The target is a nuclear transport factor 2 family protein from Actinomycetota, possibly a single domain of it. All structures and outcomes here are computed by structure prediction, and none has been tested experimentally.

Target sequence: MSLENVDLVKQVLDAYSRRDIEALRALHHADIELDWSASRGSLAAVYRGFEDCLRFYREYYETFESTVVVADCFIDTDDSVVVPNVAYQRGRDGIEVSARSTLVYTVHGGRVARVCLYQNEAAALKAVGLKE

Starting nanobody: QVQLQESGGGLVQPGGSLRLSCAASGTNISINVVGWYRQAPGKERELVASIFGKSILNYAESVEGRFTISRDNVKNTLYLQMNSLKPEDTAMYYCRDFNTGSWGQGTQVTVSS

Structure prediction before any mutation:
């Protein structure tokens, strides 16, 4: 149950880094919500439906020569996986940057139903209802 | 075909040092995101360290100050220098190229008195 959710999220990150669109389609619900509203970048918005989510992914791919997300760990909850991570991007001009964030993946029926970006882990953990 | 081959593991006493190597072929580790994971028995694989470009490094808190990730672009080889080793560092260590999703086969590190 929970190990399956972590494995799914690992597959999503891997498919994203490989730019494997068909794998991404298979791993997401058609009705996925991607909440990037907390982002400090130009793509801050909420994206609804896989086609909208795909436009989001393709915008990153067209903007950056390399786009890789490296998870620190995977914090498994009932239906969510919390992923503190570093995103590494290389621009087409060769400039390399990194950004830390925490992603929360909500999983239903073996597919990602929601992804939400948080600027810090504490906010993400609170959002999934974890009590200390 | 991408291949990653780790070496340099072994048995060492607490406080000792080891240097792990990961020889890569079919991929260019000088431009990719590459790193080391470890997996202790019964636990999930965890990120130990990663390197991107010339200057962007990331370390797990548990190893910071003790481990150093580096690479040799001529040999296309990734390294992990492990100093001040502790029993909790005992694990199978894996090299990964994040751009391709490839894993090595692993090399065992055992820290025991």
């Amino acid at each position: 149950m929970s190990l399956e959710n972590v494995d799914l999220v690992k597959q999503v990150l891997d498919a994203y880094s490989r730019r494997d669109i068909e794998a991404l389609r298979a791993l997401h619900h058609a009705d996925i919500e991607l909440d990037w509203s907390a982002s400090r970048g130009s793509l801050a918005a909420v994206y609804r439906g896989f086609e909208d989510c795909l436009r989001f992914y393709r915008e990153y791919y067209e903007t950056f020569e390399s786009t890789v997300v490296v998870a620190d760990c995977f914090i498994d909850t009932d239906d969510s996986v919390v992923v503190p991570n570093v995103a590494y991007q290389r621009g087409r001009d060769g400039i390399e940057v990194s950004a830390r964030s925490t992603l929360v993946y909500t999983v239903h029926g073996g597919r990602v139903a929601r992804v939400c970006l948080y600027q810090n882990e504490a906010a993400a953990l609170k959002a999934v209802g974890l009590k200390e | 075909q991408v291949q990653l081959q780790e070496s340099g593991g072994g048995l060492v006493q607490p406080g000792g040092s080891l240097r792990l190597s990961c020889a890569a072929s079919g991929t260019n580790i000088s431009i990719n995101v590459v790193g080391w994971y470890r997996q202790a028995p019964g636990k999930e694989r965890e990120l130990v360290a990663s390197i991107f470009g010339k200057s962007i490094l990331n370390y797990a808190e548990s190893v910071e100050g003790r481990f150093t990730i580096s690479r040799d672009n001529v040999k296309n080889t990734l390294y992990l220098q492990m100093n001040s080793l502790k029993p909790e560092d005992t694990a199978m260590y894996y090299c990964r190229d994040f751009n391709t999703g490839s894993w090595g086969q692993g090399t065992q590190v055992t820290v025991s008195s």

Numbering is sequential along each chain, not by an antibody scheme. The nanobody lies mainly against the target's strands. Its CDR2 residues F52 and I56 pack around target Y88 and E96, while S50 hydrogen-bonds to Y88. Binder V33, L47 and F98 cover target V68 and V70. Binder I31 and N99 form hydrogen bonds with target R90 and S66, and salt bridges join binder E44 and R96 to target K10 and D14, respectively. Each step mutates the best design so far, called the reference.

## Step 1: position 98

With F to L at position 98 in CDR3, the modelled complex seems about as tightly bound. Leucine packs against target V68 and V70 as phenylalanine does, suggesting that this hydrophobic patch does not require an aromatic ring. The starting design remains the reference.

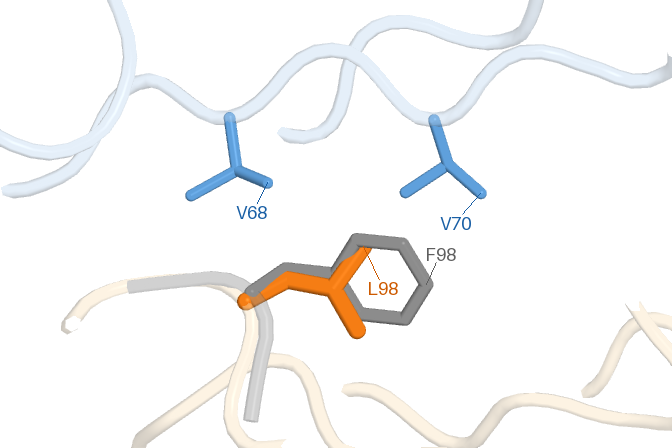
F to L at position 98 beside target V68 and V70, with the old side chain gray, the new one orange and target residues blue. Only one of the repeated predictions is pictured each time, with dashes for its possible hydrogen bonds; only those that persist from model to model count as bonds in the text.

## Step 2: position 98

There is reason to expect that P in place of F at position 98 weakens binding. No reliable pose emerges. Proline probably reaches the two target valines poorly, and it also constrains the backbone. F98 stays.

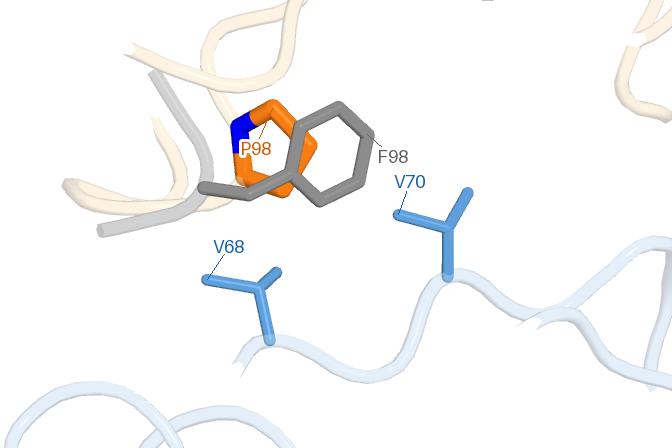
F to P at position 98, with target V68 and V70.

## Step 3: positions 58 and 99

Combining N to M at position 58 in CDR2 with N to Y at position 99 in CDR3 gives a much worse predicted binder. In the reference, N58 grazes target D72, V86, Y88 and R100, and N99 hydrogen-bonds to target S66. The double mutant cannot be placed with confidence, and neither mutation can be singled out. Both are dropped.

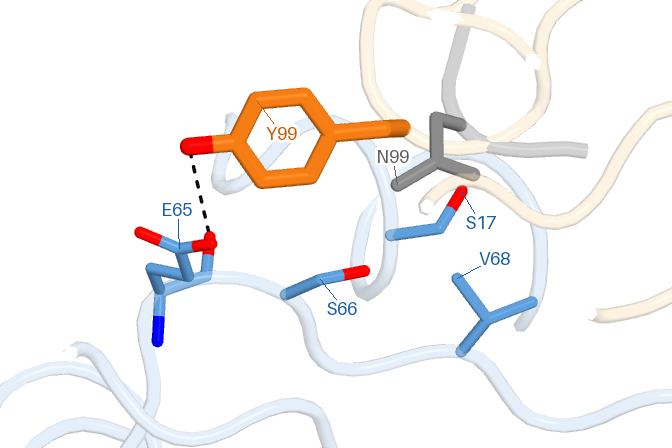
N to Y at position 99, with target S17, E65, S66 and V68.

## Step 4: position 52

With F to W at position 52 in CDR2, the predicted complex seems more loosely bound. Tryptophan keeps the contacts with target Y88, Q89, R90 and E96 and adds V97, but binder I56 loses its packing against E96 and V97. The larger ring may crowd its neighbour in this design. F52 is retained.

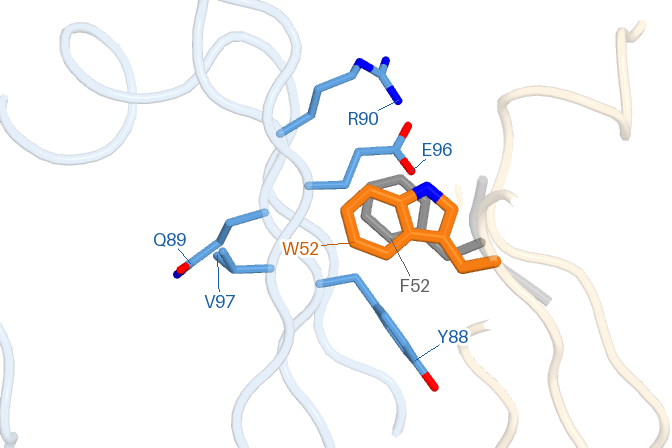
F to W at position 52, with target Y88, Q89, R90, E96 and V97.

## Step 5: positions 57 and 58

Binding is expected to strengthen with L to W at position 57 and N to H at position 58, both in CDR2. L57 has no consistent target contact, and W57 only brushes Y88. Where N58 made glancing contacts, H58 packs against target V86 and Y88 and hydrogen-bonds to S98, as suits a ring with polar nitrogens.

The framework also engages: binder Y37 hydrogen-bonds to the backbone of target A71, and L47 packs against target D72 and forms a backbone-to-backbone hydrogen bond with it. The mutations are not tested separately, so credit belongs to the pair. This design becomes the reference.

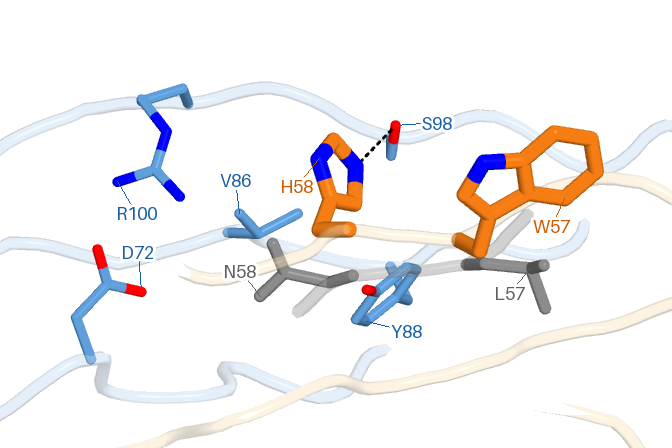
L to W at position 57 and N to H at position 58, with target D72, V86, Y88, S98 and R100.

## Step 6: position 96

R to Y at position 96 in CDR3 probably makes a worse binder, according to the prediction. The salt bridge to helical target residue D14 gives way to a faint contact, consistent with the loss of positive charge. The framework contacts with target A71 and D72 also disappear, so the cost may not be purely local. R96 stays.

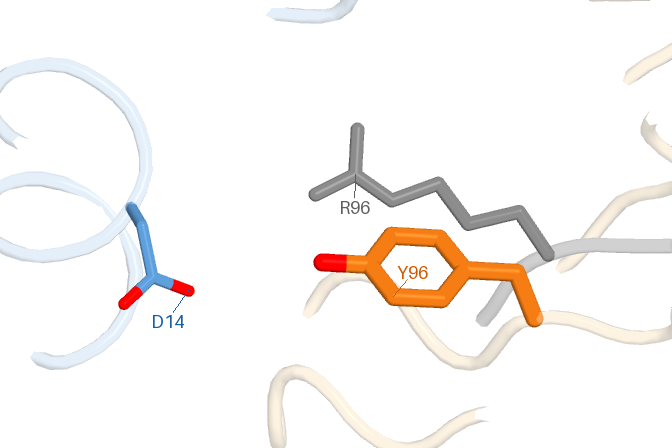
R to Y at position 96, with target D14.

## Step 7: position 31

With I to A at position 31 in CDR1, the computed complex seems just as tightly bound. The hydrogen bond to target R90 comes from the binder's backbone, which likely explains why it survives a shorter side chain. The reference is unchanged.

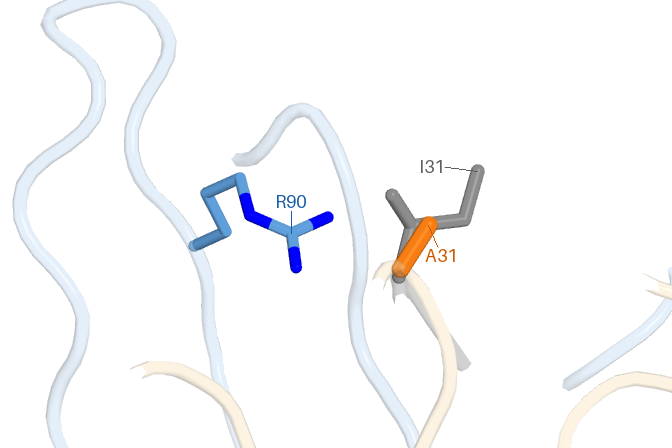
I to A at position 31, with target R90.

## Step 8: position 98

F to M at position 98 is expected to make binding neither stronger nor weaker. Methionine, also hydrophobic, takes over the packing against target V70. The framework hydrogen bonds to target A71 and D72 are lost, as is binder S50's packing against Y88, and the contacts do not explain why this costs so little. F98 remains.

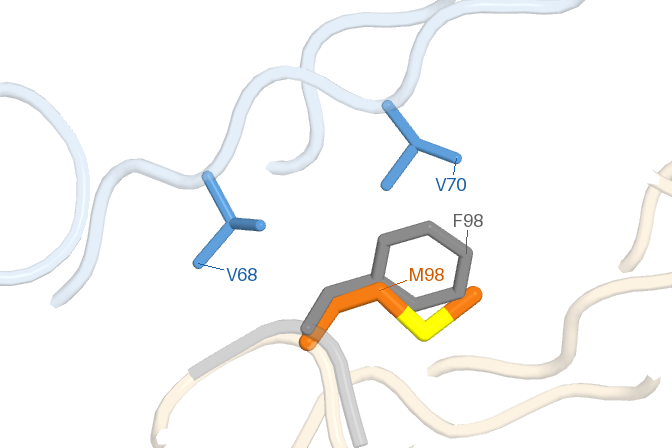
F to M at position 98, with target V68 and V70.

## Step 9: position 56

The prediction for I to L at position 56 in CDR2 is a better binder. Both isomers pack against target Y88, E96 and V97, but binder H58 now gains a backbone hydrogen bond to Y88. Moving the side-chain branch away from the backbone may let this segment settle against the target strand. L56 joins the reference.

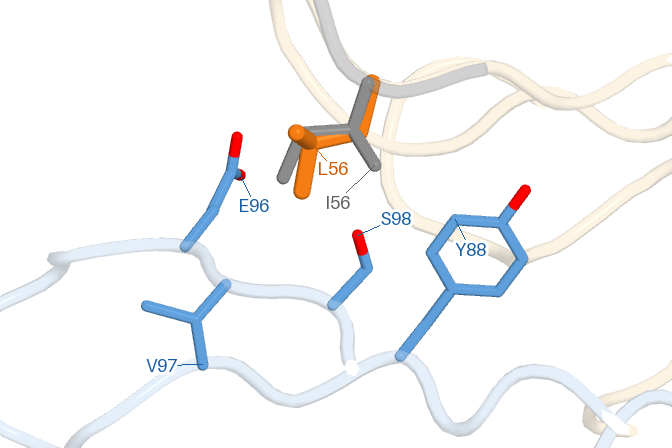
I to L at position 56, with target Y88, E96, V97 and S98.

## Step 10: positions 31 and 101

With I to Y at position 31 and G to R at position 101 in CDR3, the modelled complex seems far more loosely bound. In the reference, I31 bonds to target R90 through its backbone and G101 skims target D14. The mutant has no dependable pose. Either larger side chain might be hard to accommodate, and neither is kept.

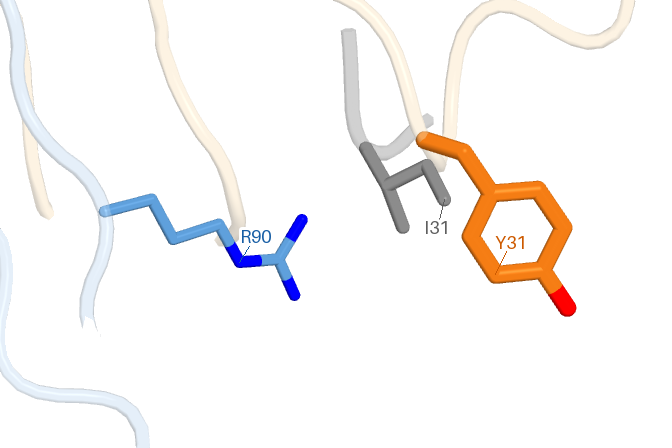
I to Y at position 31, with target R90.

## Step 11: position 51

There is reason to expect much weaker binding from I to P at position 51 in CDR2. I51 has only marginal contact with target Y88, yet the mutant yields no trustworthy pose. Proline lacks a backbone NH and may distort the segment carrying binder S50 and F52. I51 stays.

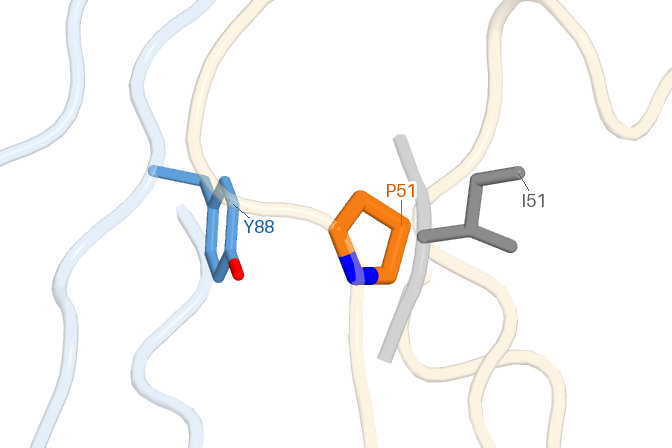
I to P at position 51, with target Y88.

## Step 12: positions 52 and 54

F to W at position 52 with K to T at position 54, both in CDR2, is predicted to be a neutral change. W52 packs against the same four target residues as F52, while T54 loses K54's backbone hydrogen bond to target E96. Binder S50 gains a backbone hydrogen bond to Y88, but the I31 bond to R90 and the R96 salt bridge to D14 are lost.

Tryptophan fares better than in step 4, though either T54 or the changed reference could be responsible. The pair is not adopted.

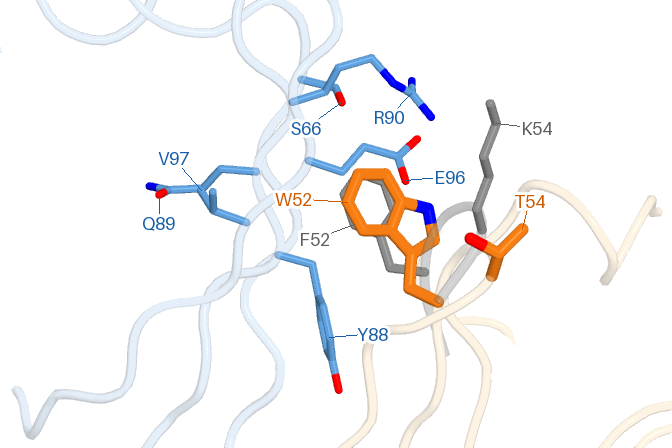
F to W at position 52 and K to T at position 54, with target S66, Y88, Q89, R90, E96 and V97.

## Step 13: position 51

With I to L at position 51, the predicted complex seems no tighter or looser. Both residues have minimal contact with target Y88. Together with step 11, this suggests a mainly structural role that leucine can also fill. The reference keeps I51.

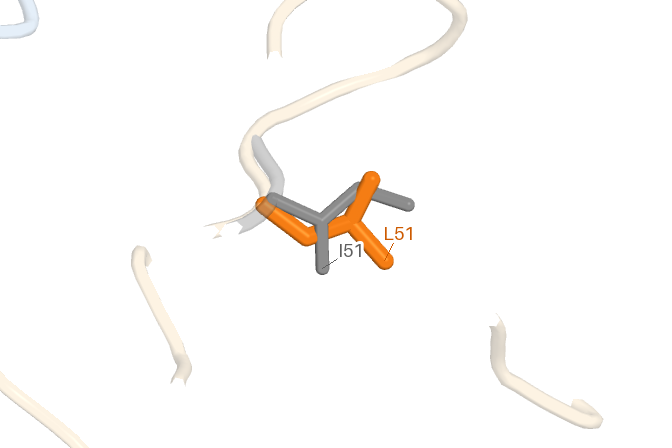
I to L at position 51, with no target residue near enough to draw.

## Step 14: position 101

G to L at position 101 is expected to strengthen binding. Glycine scarcely reaches target D14, whereas leucine packs against both D14 and R18 on the helix. Although these residues are charged, their carbon atoms plausibly offer a surface for a nonpolar side chain. L101 is carried forward.

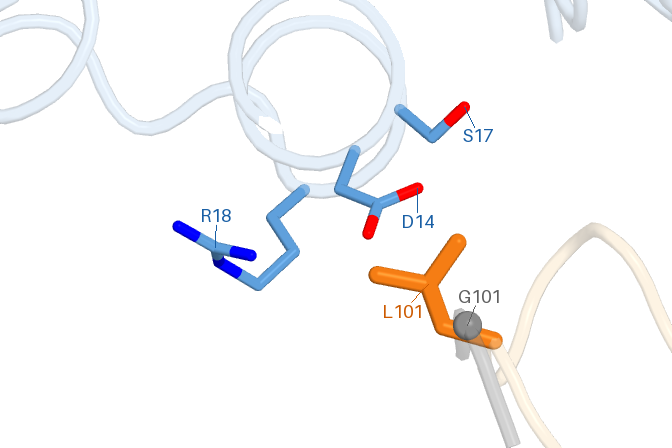
G to L at position 101, with target D14, S17 and R18.

## Step 15: position 99

N to K at position 99 probably leaves the binder about as good, as modelled. In this reference N99 only grazes target S66 and V68, and lysine makes no lasting contact, so there appears to be little to lose. N99 stays.

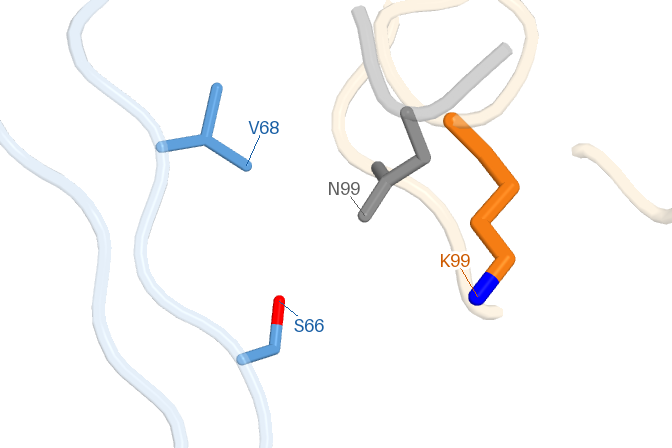
N to K at position 99, with target S66 and V68.

## Final design and target preferences

The best design is the reference from step 14, carrying L56, W57, H58 and L101. It is predicted to be a far better binder than the start, with a confidently modelled interface in which H58 hydrogen-bonds to target R100 rather than S98.

Final sequence: QVQLQESGGGLVQPGGSLRLSCAASGTNISINVVGWYRQAPGKERELVASIFGKSLWHYAESVEGRFTISRDNVKNTLYLQMNSLKPEDTAMYYCRDFNTLSWGQGTQVTVSS

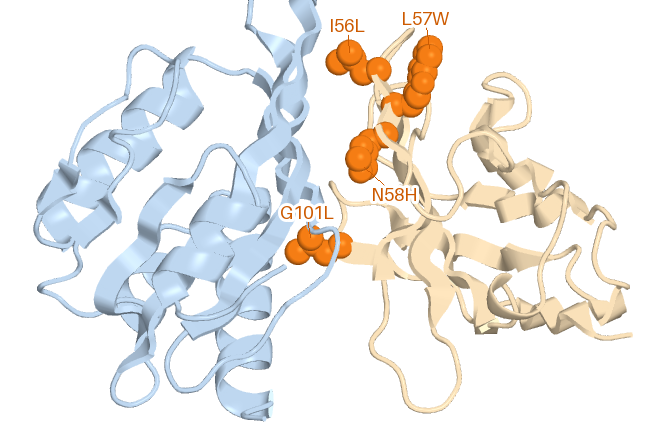
The final complex, with the target pale blue, the binder pale orange and side chains that differ from the start as orange spheres.

The predictions favor a binder that surrounds target Y88, using V33, S50, phenylalanine at 52, leucine at 56, and histidine at 58 paired with tryptophan at 57. Over target V68 and V70, position 98 suits a sizeable hydrophobic side chain, whether F, L or M. At the helix, arginine at 96 pairs with D14, and leucine at 101 packs against D14 and R18. Binder Y37, L47 and I31 add hydrogen bonds involving backbone atoms at target A71, D72 and R90.

The predictions disfavor proline at 51 or 98, tyrosine at 96, and the pairs M58 with Y99 and Y31 with R101. Tryptophan at 52 brings no predicted gain in either setting tried.